# Swapping side chains on a minibinder for BioD

The target was the ATP-dependent dethiobiotin synthetase BioD from Rhodopseudomonas palustris.

Target sequence: MTPRIVVTGTDTDIGKTVFSAGLAGFLQASYWKPVQAGLDGGTDSSRVAALSGLPPQRILPERFRLNTPASPHLAAQIDGVRIELDALDVPQIAGSLVIEGAGGLMVPLNSDTLYIDVFARWNLPVVLCARTALGTINHALLSVEALRRRGIPICGIAFIGDDHRDSEDIICAIGQVRRLGRLPRLDPLDRHTLQAAFKTSFNREDFTS

Starting binder: MSERERTADDRTPEEVWAEMQRVNPARWPLLFNSGGAPTDEADELEAELDRLQDQYFRAERRRR

A model of the two together, with the target as the first chain:
């Protein structure tokens, strides 16, 4: 099986890049971050390169490398480019692929397009990352509704953070979505601890069907 | 010489993307071997990727 999976989240800064690194290593997939906004201080691709254990050639170049750490539409505007929907069509690559989206679904790419419109065009299964912190139930259920309204397939929800099993369970029950597992806080966070956490916290079969 | 570079600017988006894929993997050893410190080689590679991105967008505009 050669799954093609989109990783997105309920919000920014919830650990989506660490999750993507672990998943790409777990599946021995290529990794693609189509739009990087902000290049100073490292990129999401550089974090994946450090954490995933993937050979360098499996970390694909970004389609848009934008200088300003702002929402994609503003960063693109500042750089004098427009992110068109079809400019983000999935590149032809062999094998499995993990595509990391932006910090949420309703993220503008330009005045006419949200990142969720790109997800709908790809029609690839989505892993929705959600933190286990207070308030996540509302954000996760709204995200599931937005994905379903657009016919986007949902692989399941991956939780990130400390154990909060009651919230995790109620989200998946009400949302009628698969609970993929939970990526705990890792100390230290490195390639080896991340690999071990994926082996104990996730089932590879959940990503290949 | 200048003529060769003009011919390279006629590349399709797919050809430019393939070049980006060939060049990009060197980013990671350069970053890790320097311990994250900037080097002339790393800066040159980032500049090359910036040029290739610009060429990609130009090639896309020509196609449309």
């Amino acid at each position: 099986m050669t799954p093609r999976i989109v990783v997105t989240g309920t919000d920014t800064d919830i650990g989506k890049t660490v999750f993507s690194a672990g998943l790409a290593g777990f599946l021995q997939a290529s990794y693609w971050k189509p739009v990087q906004a902000g290049l100073d201080g490292g990129t999401d691709s550089s974090r994946v390169a450090a954490l995933s254990g993937l050979p360098p050639q499996r970390i694909l170049p970004e389609r848009f490398r934008l200088n300003t750490p702002a929402s994609p539409h503003l960063a693109a505007q500042i750089d004098g480019v427009r992110i068109e929907l079809d400019a983000l069509d999935v590149p032809q690559i062999a094998g499995s692929l993990v595509i990391e989206g932006a910090g949420g679904l309703m993220v503008p790419l330009n005045s006419d397009t949200l990142y969720i419109d790109v997800f709908a065009r790809w029609n690839l299964p989505v892993v929705l990352c959600a933190r286990t912190a207070l308030g996540t139930i509302n954000h996760a259920l709204l995200s599931v509704e937005a994905l379903r309204r657009r016919g986007i397939p949902i692989c399941g929800i991956a939780f990130i953070g400390d154990d909060h099993r009651d919230s995790e369970d109620i989200i998946c029950a009400i949302g009628q979505v698969r609970r993929l597992g939970r990526l705990p806080r890792l100390d230290p966070l490195d390639r080896h601890t991340l690999q071990a956490a994926f082996k104990t916290s996730f089932n590879r079969e959940d990503f290949t069907s | 010489m200048s003529e060769r570079e003009r011919t390279a600017d006629d590349r399709t988006p797919e050809e430019v993307w393939a070049e980006m894929q060939r060049v990009n993997p060197a980013r990671w050893p350069l970053l890790f071997n320097s311990g994250g410190a900037p080097t002339d080689e790393a800066d040159e590679l980032e500049a090359e990727l910036d040029r290739l991105q610009d060429q990609y967008f130009r090639a896309e505009r020509r196609r449309r």

All structures and outcomes here were predicted computationally, and none was tested by experiment.

## P25V and F57V

The binder's P25 rested against target P56 and Q57, and its F57 against target F64 and V81. With valine at both positions, predicted binding was far weaker. V25 kept its partners, but V57 lost V81, and binder R27 lost its salt bridge to target E62. Valine may have been too short to replace phenylalanine, though either swap could have contributed.

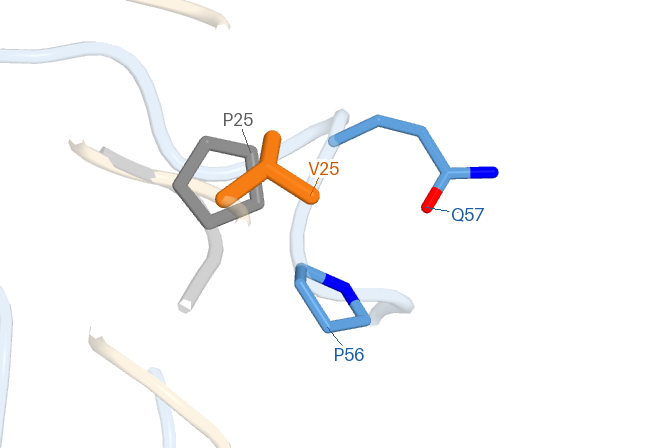
P25V beside target P56 and Q57, with the old side chain gray, the new one orange and target residues blue. Only one of the repeated predictions is pictured each time, with dashes for its possible hydrogen bonds; only those that persist from model to model count as bonds in the text.

## E46D

This swap shortened binder E46, which formed a salt bridge with target R65. The design came out far behind in the prediction, with no reliable placement on BioD. Aspartate kept the charge, so glutamate's extra reach probably mattered.

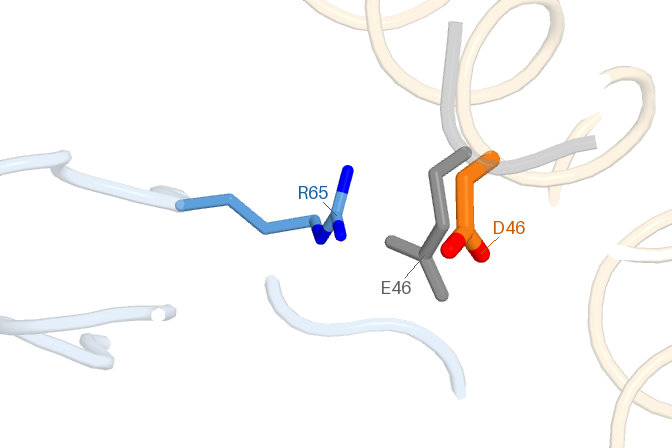
E46D with target R65.

## W28M and Q53S

Binder W28 lay across target S45, S46, A49, P56 and I59, while Q53 touched target F64 and R65 and hydrogen-bonded to the latter's backbone. The modelled interface deteriorated sharply. M28 retained only S45 and I59, and S53 just grazed target R63. Losing the broad tryptophan ring was a plausible cause, but was not tested alone.

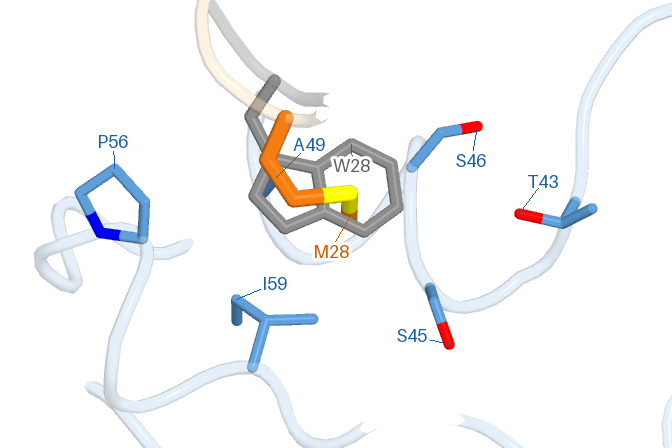
W28M among target T43, S45, S46, A49, P56 and I59.

## Y56W

Binder Y56 leaned on target R63 and hydrogen-bonded to it. Tryptophan strengthened predicted binding, and this design replaced the start as the parent sequence. W56 gave up the hydrogen bond but touched both R63 and target A87, suggesting that a wider ring was worth more here than a hydroxyl.

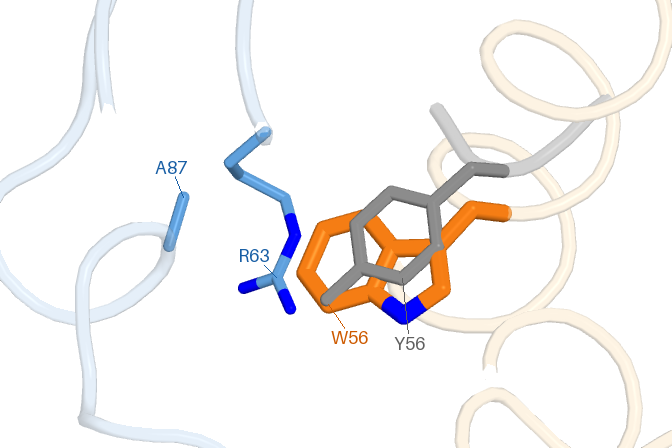
Y56W with target R63 and A87.

## R4T and W28M

Binder R4 had no lasting contact with BioD, whereas W28 covered the patch around target S45 and I59. The pair fell far behind the parent sequence in the prediction. No dependable binding position emerged, and W28's former contacts made its loss the likelier explanation.

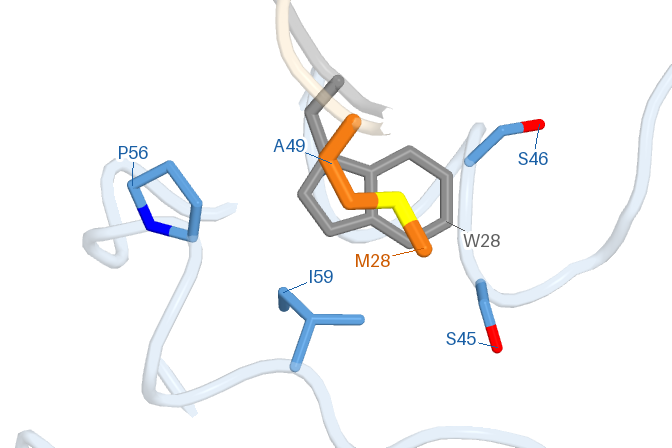
W28M with target S45, S46, A49, P56 and I59.

## M20Y and N24E

Binder M20 and N24 both touched target P61, and N24 also hydrogen-bonded to the backbone of target I59. Predicted binding weakened greatly, and the binder's placement became uncertain. Tyrosine may have crowded P61, or glutamate, which lacks asparagine's side-chain hydrogen-bond donor, may have broken the backbone link.

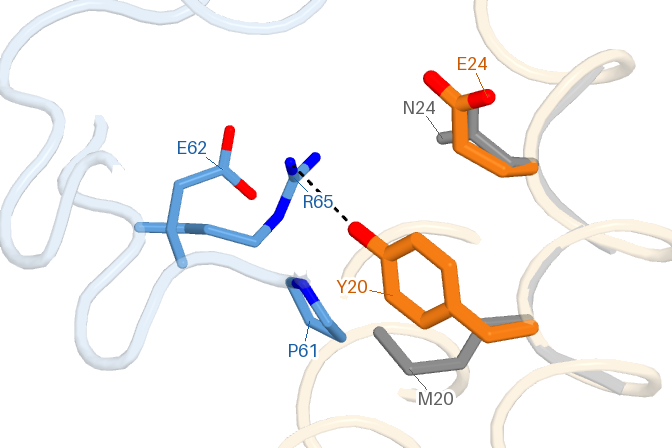
M20Y and N24E with target P61, E62 and R65, the old binder overlaid on the new pose.

## W17M and R27Q

Binder W17 nestled against target W32, L60, P61, R63 and P91. Binder R27 paired with target E62, although it sat near the similarly charged target R65. The swaps left the design far behind in the prediction, without a trustworthy pose. Giving up a large ring, a salt bridge or both could account for that.

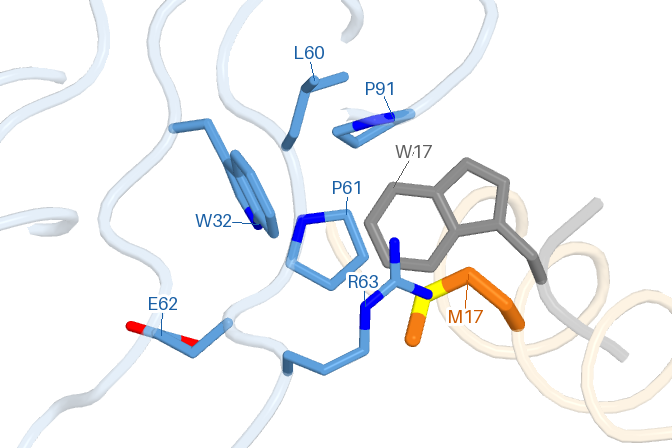
W17M with target W32, L60, P61, E62, R63 and P91.

## R27N and F57T

In the parent sequence, R27 bridged to target E62 and F57 touched target F64. With smaller, neutral polar residues in their place, predicted binding was much weaker. The model could not settle on a binding position, perhaps because a charge pair and an aromatic contact vanished together.

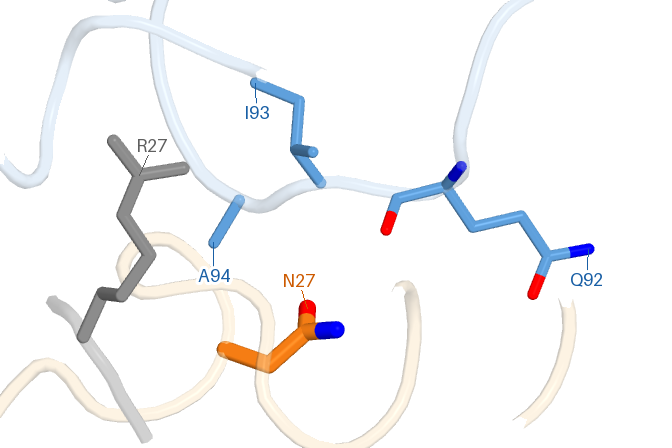
R27N with target Q92, I93 and A94, the old binder overlaid on the new pose.

## D50N and Q53S

Both binder residues engaged target R65: D50 through a salt bridge, Q53 through packing and a backbone hydrogen bond. This design edged slightly ahead in the prediction and became the parent sequence.

N50 hydrogen-bonded to R65, and S53 to the backbone of both R65 and target R63. Binder P29, W56 and F57 gained contacts with target P56, F64 and R82, respectively. Serine may have allowed a closer fit, but it had made no such bonds alongside W28M, so its role seemed to depend on context. Neither swap could take sole credit.

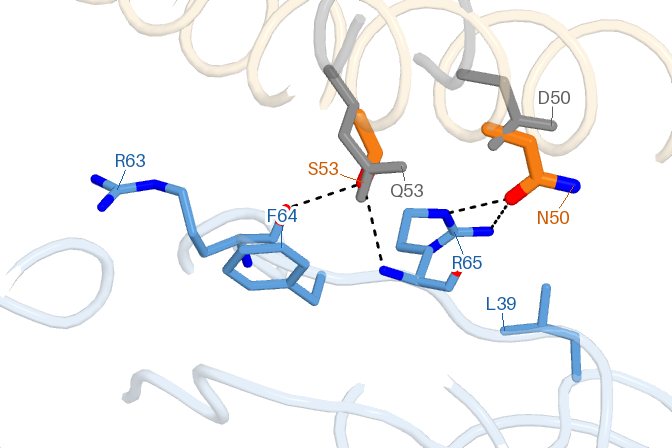
D50N and Q53S with target L39, R63, F64 and R65.

## N24W and P25L

Binder N24 held the backbone of target I59 and touched P61, while neighbouring P25 met target P56 and Q57. Enlarging both made the modelled interface much worse, leaving no credible pose. The lost hydrogen bond, added bulk or loss of proline's rigidity might each have contributed.

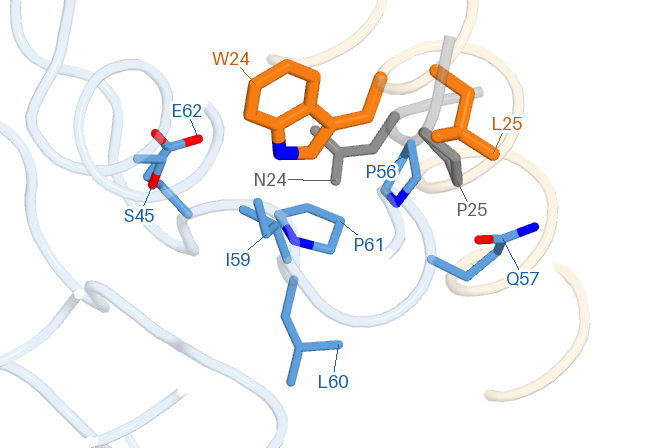
N24W and P25L with target S45, P56, Q57, I59, L60, P61 and E62.

## W56Y

This swap restored tyrosine at binder position 56, where tryptophan now touched target R63, F64 and A87. Predicted binding dropped steeply. Y56 only brushed target R63 and P91, the binder shifted, and its W17 traded target W32 and R63 for L60 and I93. The larger ring apparently helped hold the whole binder in position.

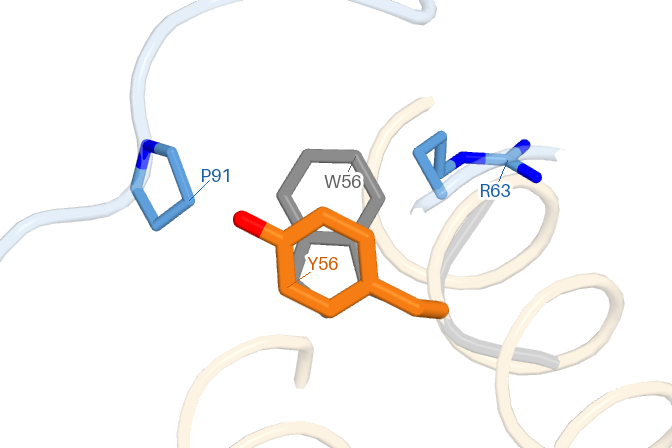
W56Y with target R63 and P91, the old binder overlaid on the new pose.

## N50W

Binder N50 hydrogen-bonded to target R65. Tryptophan there put the design far behind in the prediction, with no convincing placement. Aspartate and asparagine had both engaged R65, so this spot probably suited a compact polar group better than a bulky ring.

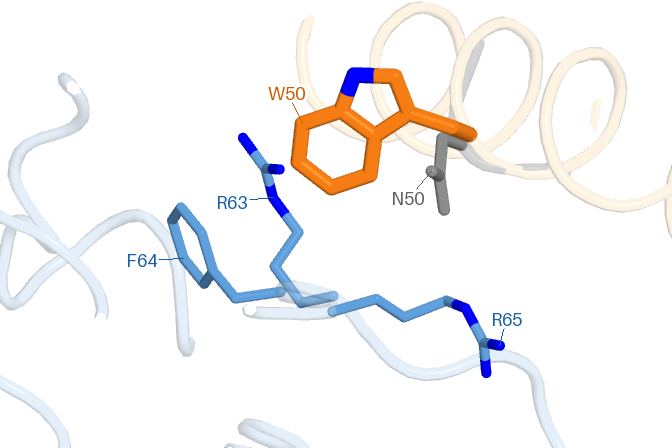
N50W with target R63, F64 and R65, the old binder overlaid on the new pose.

## P25N and W28M

Binder P25 touched target P56 and Q57, and W28 still spanned its patch around target I59. The modelled interface deteriorated. N25 kept only Q57, M28 kept only P56 and I59, and binder R27 lost its bridge to target E62. Methionine again seemed too narrow a substitute, although the second swap clouded that reading.

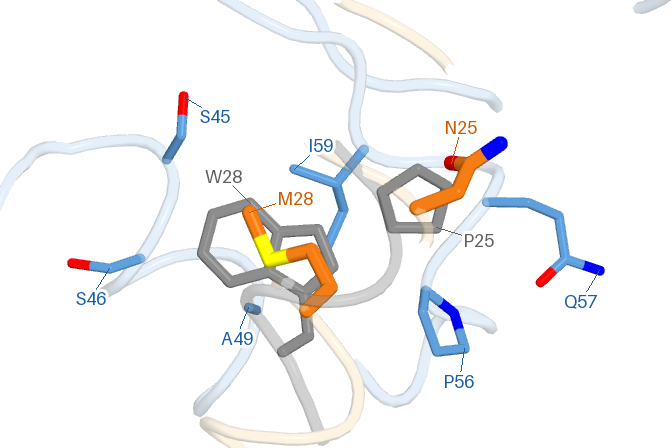
P25N and W28M with target S45, S46, A49, P56, Q57 and I59.

## Q21M and F32I

Binder Q21 lay against target P61, and F32 against target A49 and A50. Predicted binding was stronger, and both swaps were kept. M21 reached target L60 as well as P61, I32 scarcely met A49, and binder W28 gained a hydrogen bond to the backbone of target I59. Methionine's nonpolar contact may have helped, or isoleucine may have let W28 settle differently.

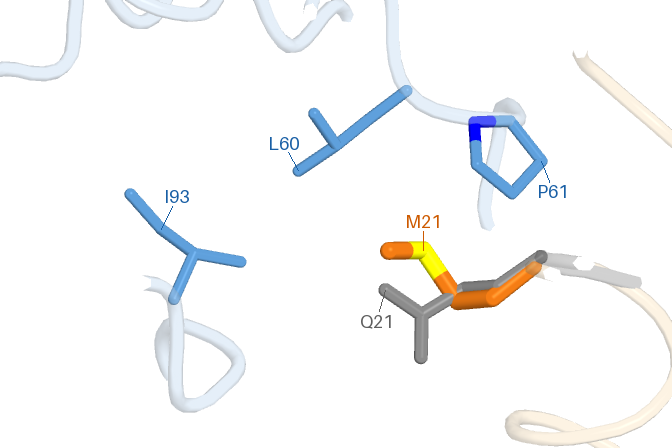
Q21M with target L60, P61 and I93.

## The final design

The best design carried Q21M, F32I, D50N, Q53S and Y56W. It came out far ahead of the start in the prediction, with a confidently modelled interface.

Final binder: MSERERTADDRTPEEVWAEMMRVNPARWPLLINSGGAPTDEADELEAELNRLSDQWFRAERRRR

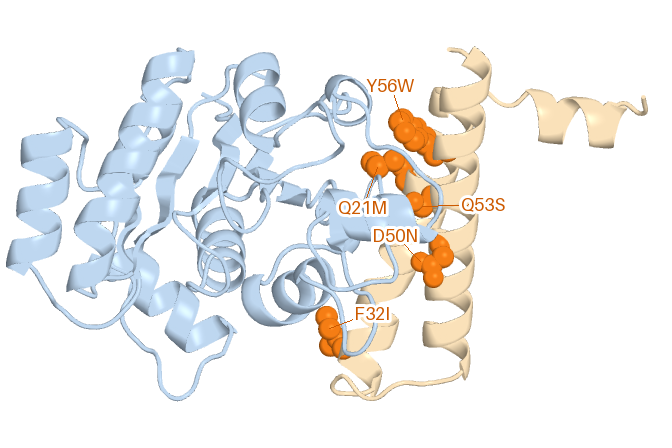
The final complex, with BioD pale blue, the binder pale orange and side chains that differ from the start as orange spheres.

## What BioD wants from a binder

On the binder's second helix, the predictions favored broad rings at W17 and W28, methionines at 20 and 21 against target P61, and N24 bonded to the target backbone. P25 and the R27 salt bridge to target E62 also stayed. These positions were only changed in pairs, so their individual roles remained inferences.

On the third helix, single swaps gave clearer evidence for tryptophan over tyrosine at 56 and glutamate over aspartate at 46. Small polar residues at 50 and 53 suited target R65 and its backbone, while binder F57 covered target F64, V81 and R82.

The predictions argued against shrinking the binder's aromatics at 17, 28, 56 and 57, neutralizing R27, shortening E46, or adding bulk at 24 and 50.